A lone tryptophan, set on a helix among charged side chains, marks the surface of this target, a DUF2188 domain-containing protein from an unclassified Okeania. All structures and binding effects described here are computed, and none has been measured.

Target sequence: MSDPNYIKKQAIRMQSAQHPKAKEDAGWRILSNADEPGLSDDGTLTQKQMQKAESIAREALKDA

Starting antibody Fv: VH: EVQLVQSGAEVKKPGESLKISCKGSGYTSYRLLFGWVRQMPGKGLEWMGIIYLSDSDTRYSPSFQGQVTISADKSITTAYLQWSSLKASDTAMYYCARVVELGGLYLDYWGQGTLVTVSS VL: DIVMTQTPLSSPVTLGQPASISCRSSQSLVSKAGNQYLSWLQQRPGQPPRLLIYKASNRFSGVPDRFSGSGAGTDFTLKISRVEAEDVGVYYCMQSVQYTPTFGGGTKVEIK

Here is the predicted structure of the unmutated complex.
Amino acid sequence: MSDPNYIKKQAIRMQSAQHPKAKEDAGWRILSNADEPGLSDDGTLTQKQMQKAESIAREALKDA
Amino acid sequence: EVQLVQSGAEVKKPGESLKISCKGSGYTSYRLLFGWVRQMPGKGLEWMGIIYLSDSDTRYSPSFQGQVTISADKSITTAYLQWSSLKASDTAMYYCARVVELGGLYLDYWGQGTLVTVSS
Amino acid sequence: DIVMTQTPLSSPVTLGQPASISCRSSQSLVSKAGNQYLSWLQQRPGQPPRLLIYKASNRFSGVPDRFSGSGAGTDFTLKISRVEAEDVGVYYCMQSVQYTPTFGGGTKVEIK
Repeated sequence: MSDPNYIKKQAIRMQSAQHPKAKEDAGWRILSNADEPGLSDDGTLTQKQMQKAESIAREALKDA
Repeated sequence: EVQLVQSGAEVKKPGESLKISCKGSGYTSYRLLFGWVRQMPGKGLEWMGIIYLSDSDTRYSPSFQGQVTISADKSITTAYLQWSSLKASDTAMYYCARVVELGGLYLDYWGQGTLVTVSS
Repeated sequence: DIVMTQTPLSSPVTLGQPASISCRSSQSLVSKAGNQYLSWLQQRPGQPPRLLIYKASNRFSGVPDRFSGSGAGTDFTLKISRVEAEDVGVYYCMQSVQYTPTFGGGTKVEIK
């Protein structure tokens, strides 16, 4: 279901995004790839969803 | 209305390079995704990979990783499929399709296909 | 890879009679969100495929209501309530629960 390498790629994209829409799109792809419920079909995220996407991105970029 | 128009049929020899195209129109979404599907003569459908037009992010089927290159030019809403060295076994019909990514993947609009024939 | 197995391989049908096509997956197609990522495609002779059904049972825009999808988990069915001449072709199921979608081998529907 989820692809850790793809999530890491989108986490890097989110971190470097210069526009709010690009950051949101990277977050949307992270949540979709993690099979998170409740995503809208117009690509927007709630604040809670954006916070969750950011949390997943931080974990994906951590060195253990 | 969404339309996908593919480049014309190709007749090639083994070892030659080739780049075929798929041009989309009627899109209104920031989220433009194209998939490529191979159908060998008389056979079923095979997933090759997907590309996001906005940033050229690509995902390949393992069977096609390293065998083809998927690329895009977002300024003309076009996806590409490319071989550096064709083989006779690459003879097939190649389809592009629009991919909807909403909790899963589904292929809602398809191009007309590009027939690639590779023979000595 | 999730293996998709279709039966029958060929389904000759009298015009106006029902047709039923089975698709079985080697793994559950139910997502974490509860969706069933199974699509049905139709490929008429000499044409590209077209989408009929997505998420197991949702009819795509413009698809006649004689087409219906059902099933859960690993067992899915496409039904055509009354086969018409234009329904001749090959039908494929496709799973997209994985990052690499896979297709069934196809079922040919033909008029006898």

Antibody residues carry HC (heavy chain) or LC (light chain) and are numbered sequentially along each chain; unprefixed residues belong to the target. Each variant is built on the reference, the best design so far.

What does HC p.Tyr30Ile/p.Arg31Tyr do in CDR-H1? It is predicted to destabilize the complex and is dropped. The loop loses a positive charge, but neither the start nor the variant docks reliably, so no contact explains the result.

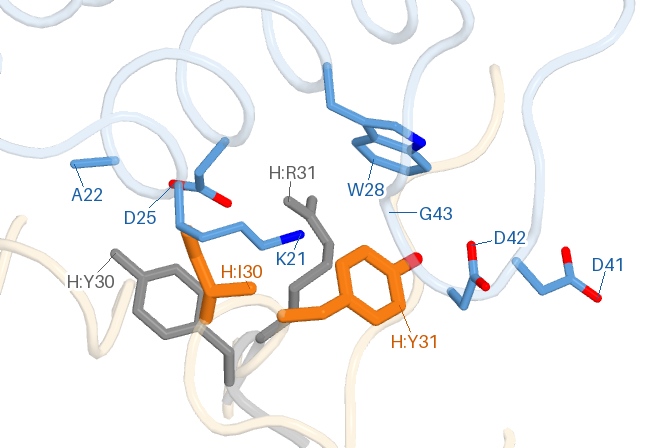
HC p.Tyr30Ile/p.Arg31Tyr, with old side chains gray, new ones orange and target residues, including Asp25, Trp28 and Asp42, blue. Here and below, any dashes link polar atoms that lie close in one sampled model; a bond that most other predictions lack is treated as absent in the text.

How does HC p.Ser54Asp fare in CDR-H2? It comes out behind in the prediction, and the reference stands. A small hydroxyl gives way to a carboxylate, whose partners are unknown without a dependable binding geometry.

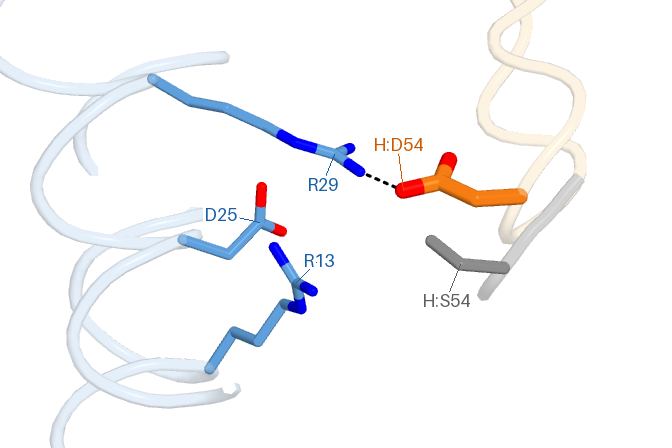
HC p.Ser54Asp with Arg13, Asp25 and Arg29.

What follows from HC p.Tyr30Arg in CDR-H1? Predicted affinity is about unchanged, so the replacement is not kept. The arginine only grazes Asp42, apparently too little for their opposite charges to matter.

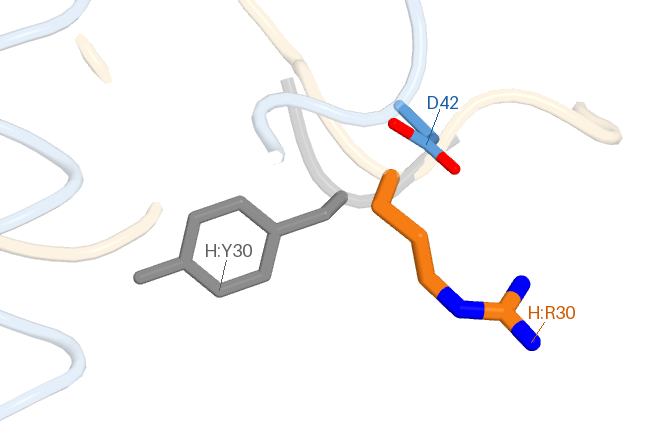
HC p.Tyr30Arg near Asp42, with the old binder laid onto the new pose.

What happens with HC p.Asp57Leu/p.Gly103Arg, spanning CDR-H2 and CDR-H3? The modelled interface deteriorates, and both replacements are discarded. An acid becomes hydrophobic and a flexible glycine becomes bulky and positive, but the uncertain docking leaves the cause open.

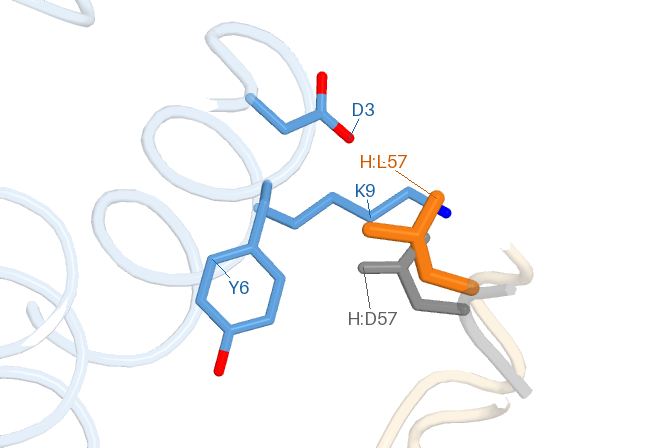
HC p.Asp57Leu near Asp3, Tyr6 and Lys9, with the old binder laid onto the new pose.

Does LC p.Val30Leu/p.Ala33Ser in CDR-L1 change matters? The prediction stays roughly level, and the start remains the reference. A longer hydrophobic side chain and an added hydroxyl still leave the antibody without a settled position.

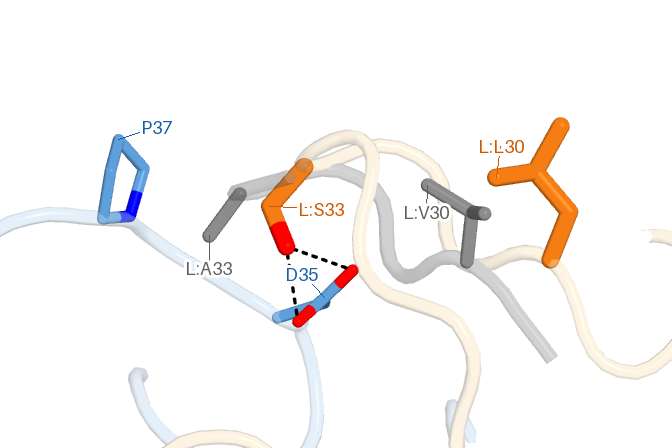
LC p.Val30Leu/p.Ala33Ser with Asp35 and Pro37.

What of HC p.Arg31Gly/p.Tyr52Gln, in CDR-H1 and CDR-H2? Predicted affinity decreases, so the original residues stay. Removing a positive side chain and an aromatic ring may cost useful binding surface, though no trustworthy contacts confirm this.

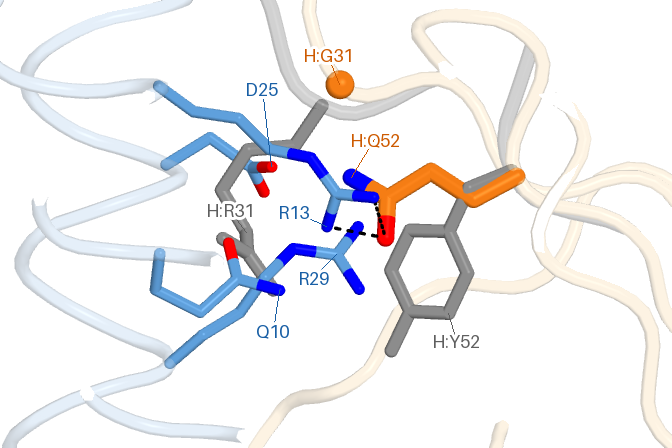
HC p.Arg31Gly/p.Tyr52Gln near Gln10, Arg13, Asp25 and Arg29, with the old binder laid onto the new pose.

How does HC p.Tyr30Arg/p.Glu101Phe, pairing CDR-H1 with CDR-H3, perform? It is predicted to stabilize the complex and becomes the reference. HC Arg30 forms salt bridges with Glu24 and Asp25 on a target helix, despite the like charge of nearby Lys21, and HC Phe101 rests against Asn33.

The arginine alone made little difference, so replacing the glutamate matters, either by itself or in concert with it. Plausibly, exchanging an acid for an aromatic ring helps the antibody settle on a surface rich in aspartates.

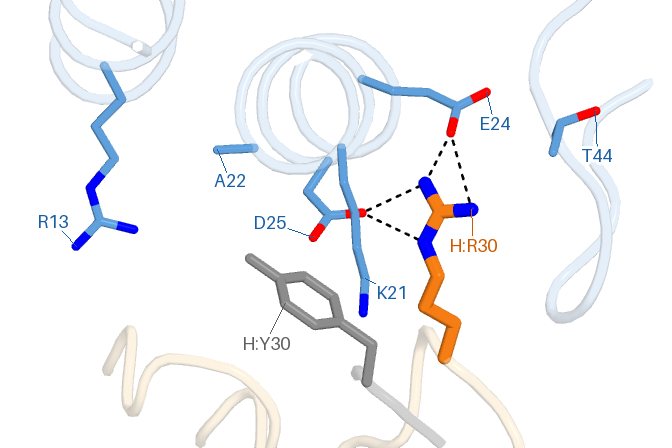
HC p.Tyr30Arg with target residues including Lys21, Glu24 and Asp25.

What comes of HC p.Phe101His/LC p.Lys32Arg, in CDR-H3 and CDR-L1? The variant comes out behind in the prediction and is set aside. In the reference, HC Phe101 lies against Asn33 and LC Lys32 merely brushes Asp35; afterwards, the docking is uncertain. The more polar histidine may pack less well, but the two effects cannot be separated.

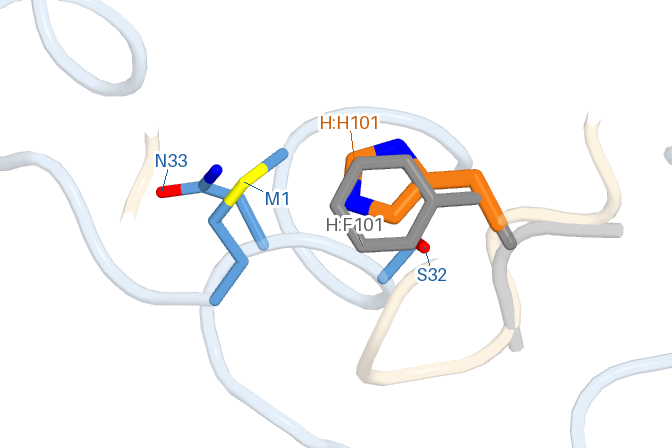
HC p.Phe101His with Met1, Ser32 and Asn33.

How does CDR-H2 respond to HC p.Thr58Glu/p.Arg59Ile? Predicted affinity decreases sharply, and the reference holds. HC Thr58 hardly reaches Lys9, whereas HC Arg59 forms a salt bridge with Asp3, leans on Tyr6 and hydrogen-bonds to Asn33. The variant has no reliable placement. Isoleucine can supply neither polar interaction, a likely cause, although the added glutamate may contribute.

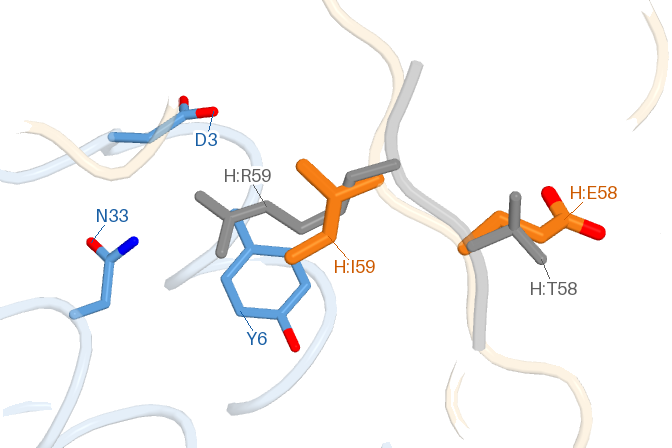
HC p.Thr58Glu/p.Arg59Ile with Asp3, Tyr6 and Asn33.

What is the effect of HC p.Ser29Tyr/p.Leu102Met, in CDR-H1 and CDR-H3? The modelled interface deteriorates, and neither replacement is kept. Beforehand, HC Ser29 hydrogen-bonds to the backbone of Asp41, and HC Leu102 nestles against Trp28, Leu39 and Ser40. Afterwards, no clear binding geometry remains. Tyrosine may crowd the target loop, or flexible methionine may fit less snugly than leucine.

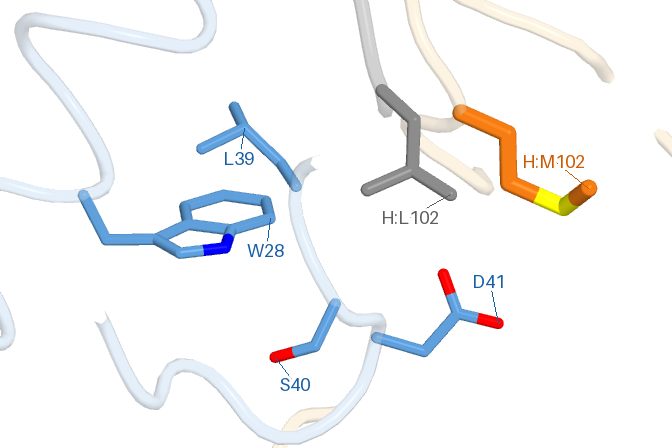
HC p.Leu102Met with Trp28, Leu39, Ser40 and Asp41.

Where does HC p.Leu105Glu/LC p.Tyr37His, in CDR-H3 and CDR-L1, lead? It comes out ahead in the prediction and is the new reference. Local contacts do not explain why: HC position 105 has no lasting partner before or after, and the histidine gives up the hydrogen bond and packing of LC Tyr37 with Asp35.

Elsewhere, HC Arg31 gains packing against Asp42 and Gly43, HC Phe101 takes over Trp28 from HC Leu102, and HC Arg59 loses its polar links to Asp3 and Asn33. The benefit may lie in this overall resettling.

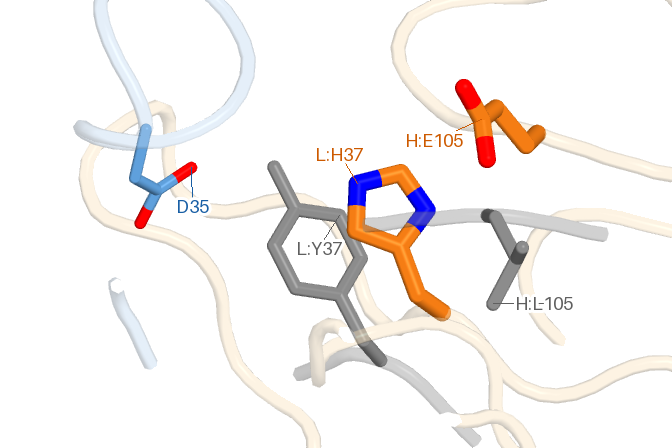
HC p.Leu105Glu/LC p.Tyr37His with Asp35.

What does HC p.Tyr52Phe/p.Asp55Tyr do in CDR-H2? It is predicted to destabilize the complex severely and is rejected. In the reference, HC Tyr52 lies against Arg29, while HC Asp55 forms salt bridges with both Arg13 and Arg29. The variant no longer docks convincingly. Losing an acid shared by two arginines is the likelier explanation, though the missing hydroxyl is not tested separately.

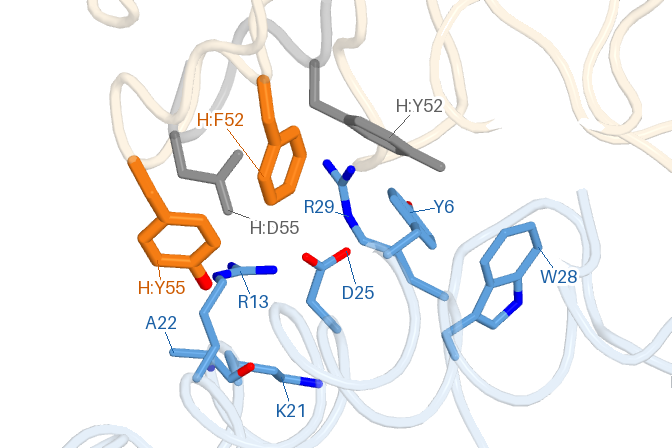
HC p.Tyr52Phe/p.Asp55Tyr with target residues including Arg13, Trp28 and Arg29.

How does LC p.Tyr99Phe/p.Thr100Pro fare in CDR-L3? Predicted affinity increases, and both replacements are carried forward. LC Tyr99 packs only against Asp3; the phenylalanine adds Met1 and a backbone-to-backbone hydrogen bond with Ser2. HC Arg59 regains its salt bridge with Asp3, and HC Glu105 now touches Met1 and hydrogen-bonds to its backbone.

LC position 100 makes no persistent contact as either residue. Proline might stiffen the loop in a shape suited to the target's N-terminus, but neither replacement can claim the gain alone.

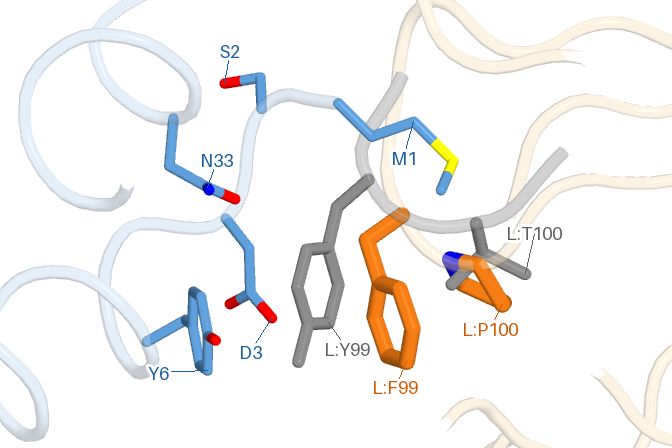
LC p.Tyr99Phe/p.Thr100Pro with Met1, Ser2, Asp3, Tyr6 and Asn33.

And LC p.Val97Leu/p.Gln98Tyr, in the same loop? The modelled interface is about as good as before, so the reference is retained. LC position 97 keeps its main-chain hydrogen bond with Ser2, and LC position 98 still only skims Met1 and Ser2. HC Arg59 gains a hydrogen bond to the Met1 backbone without evident benefit. Side-chain identity probably matters little where the backbone does the binding.

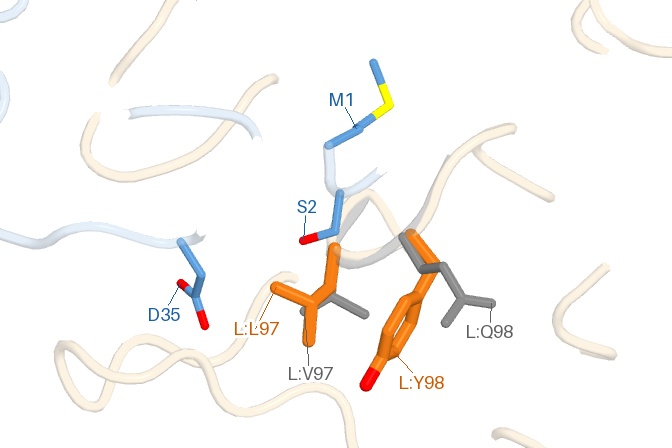
LC p.Val97Leu/p.Gln98Tyr with Met1, Ser2 and Asp35.

What results from HC p.Asp108Ala, at the base of CDR-H3? The modelled interface improves, and the variant becomes the reference. Neither residue holds a contact with the target, so the effect appears indirect. HC Arg30 gains a backbone hydrogen bond to Asp42, and HC Arg31 gains a salt bridge with Asp25 and a hydrogen bond to the Gly43 backbone. HC Glu105 and LC Ser96 let go of Met1. Removing the acid may reshape the loop or ease repulsion from the target's acidic patches.

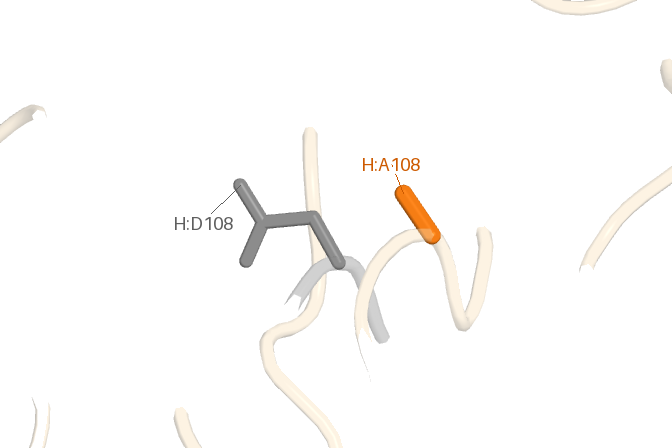
HC p.Asp108Ala, with no target residue close enough to be drawn.

This last variant is the best overall, far ahead of the start in the prediction and with a confidently modelled interface. It carries HC p.Tyr30Arg/p.Glu101Phe/p.Leu105Glu/p.Asp108Ala and LC p.Tyr37His/p.Tyr99Phe/p.Thr100Pro.

Final sequence: VH: EVQLVQSGAEVKKPGESLKISCKGSGYTSRRLLFGWVRQMPGKGLEWMGIIYLSDSDTRYSPSFQGQVTISADKSITTAYLQWSSLKASDTAMYYCARVVFLGGEYLAYWGQGTLVTVSS VL: DIVMTQTPLSSPVTLGQPASISCRSSQSLVSKAGNQHLSWLQQRPGQPPRLLIYKASNRFSGVPDRFSGSGAGTDFTLKISRVEAEDVGVYYCMQSVQFPPTFGGGTKVEIK

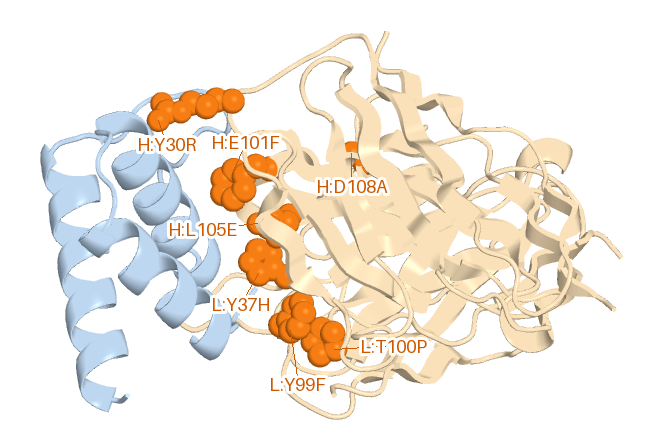
The whole final complex, with the target pale blue, the binder pale orange and side chains that differ from the start as orange spheres.

The predictions favor a binder that matches two oppositely charged patches. Arginines at HC 30 and 31 engage Glu24, Asp25 and the loop from Ser40 to Gly43. Aspartates at HC 55 and 57 pair with Arg13 and Arg29, with HC Asp57 also reaching Lys9 and HC Tyr52 resting on Arg29. For nonpolar packing, they favor phenylalanine at HC 101, against Trp28 and Leu39.

At the target's N-terminus, the preferred arrangement has HC Arg59 on Asp3 and Tyr6, with LC Phe99 followed by proline and the backbones of LC 97 and 99 bonded to Ser2. Polar side chains complete the final model: LC Ser31, LC Asn35 and now also LC His37 hydrogen-bond to Asp35, as HC Glu105 does to Ser32.

The predictions disfavor aspartate at HC 54 or 108, and glutamate at HC 101 alongside HC Arg30. Above all, they advise against stripping the charges from HC Asp55 or HC Arg59, since the two largest predicted losses each include one of those changes, albeit with a second replacement.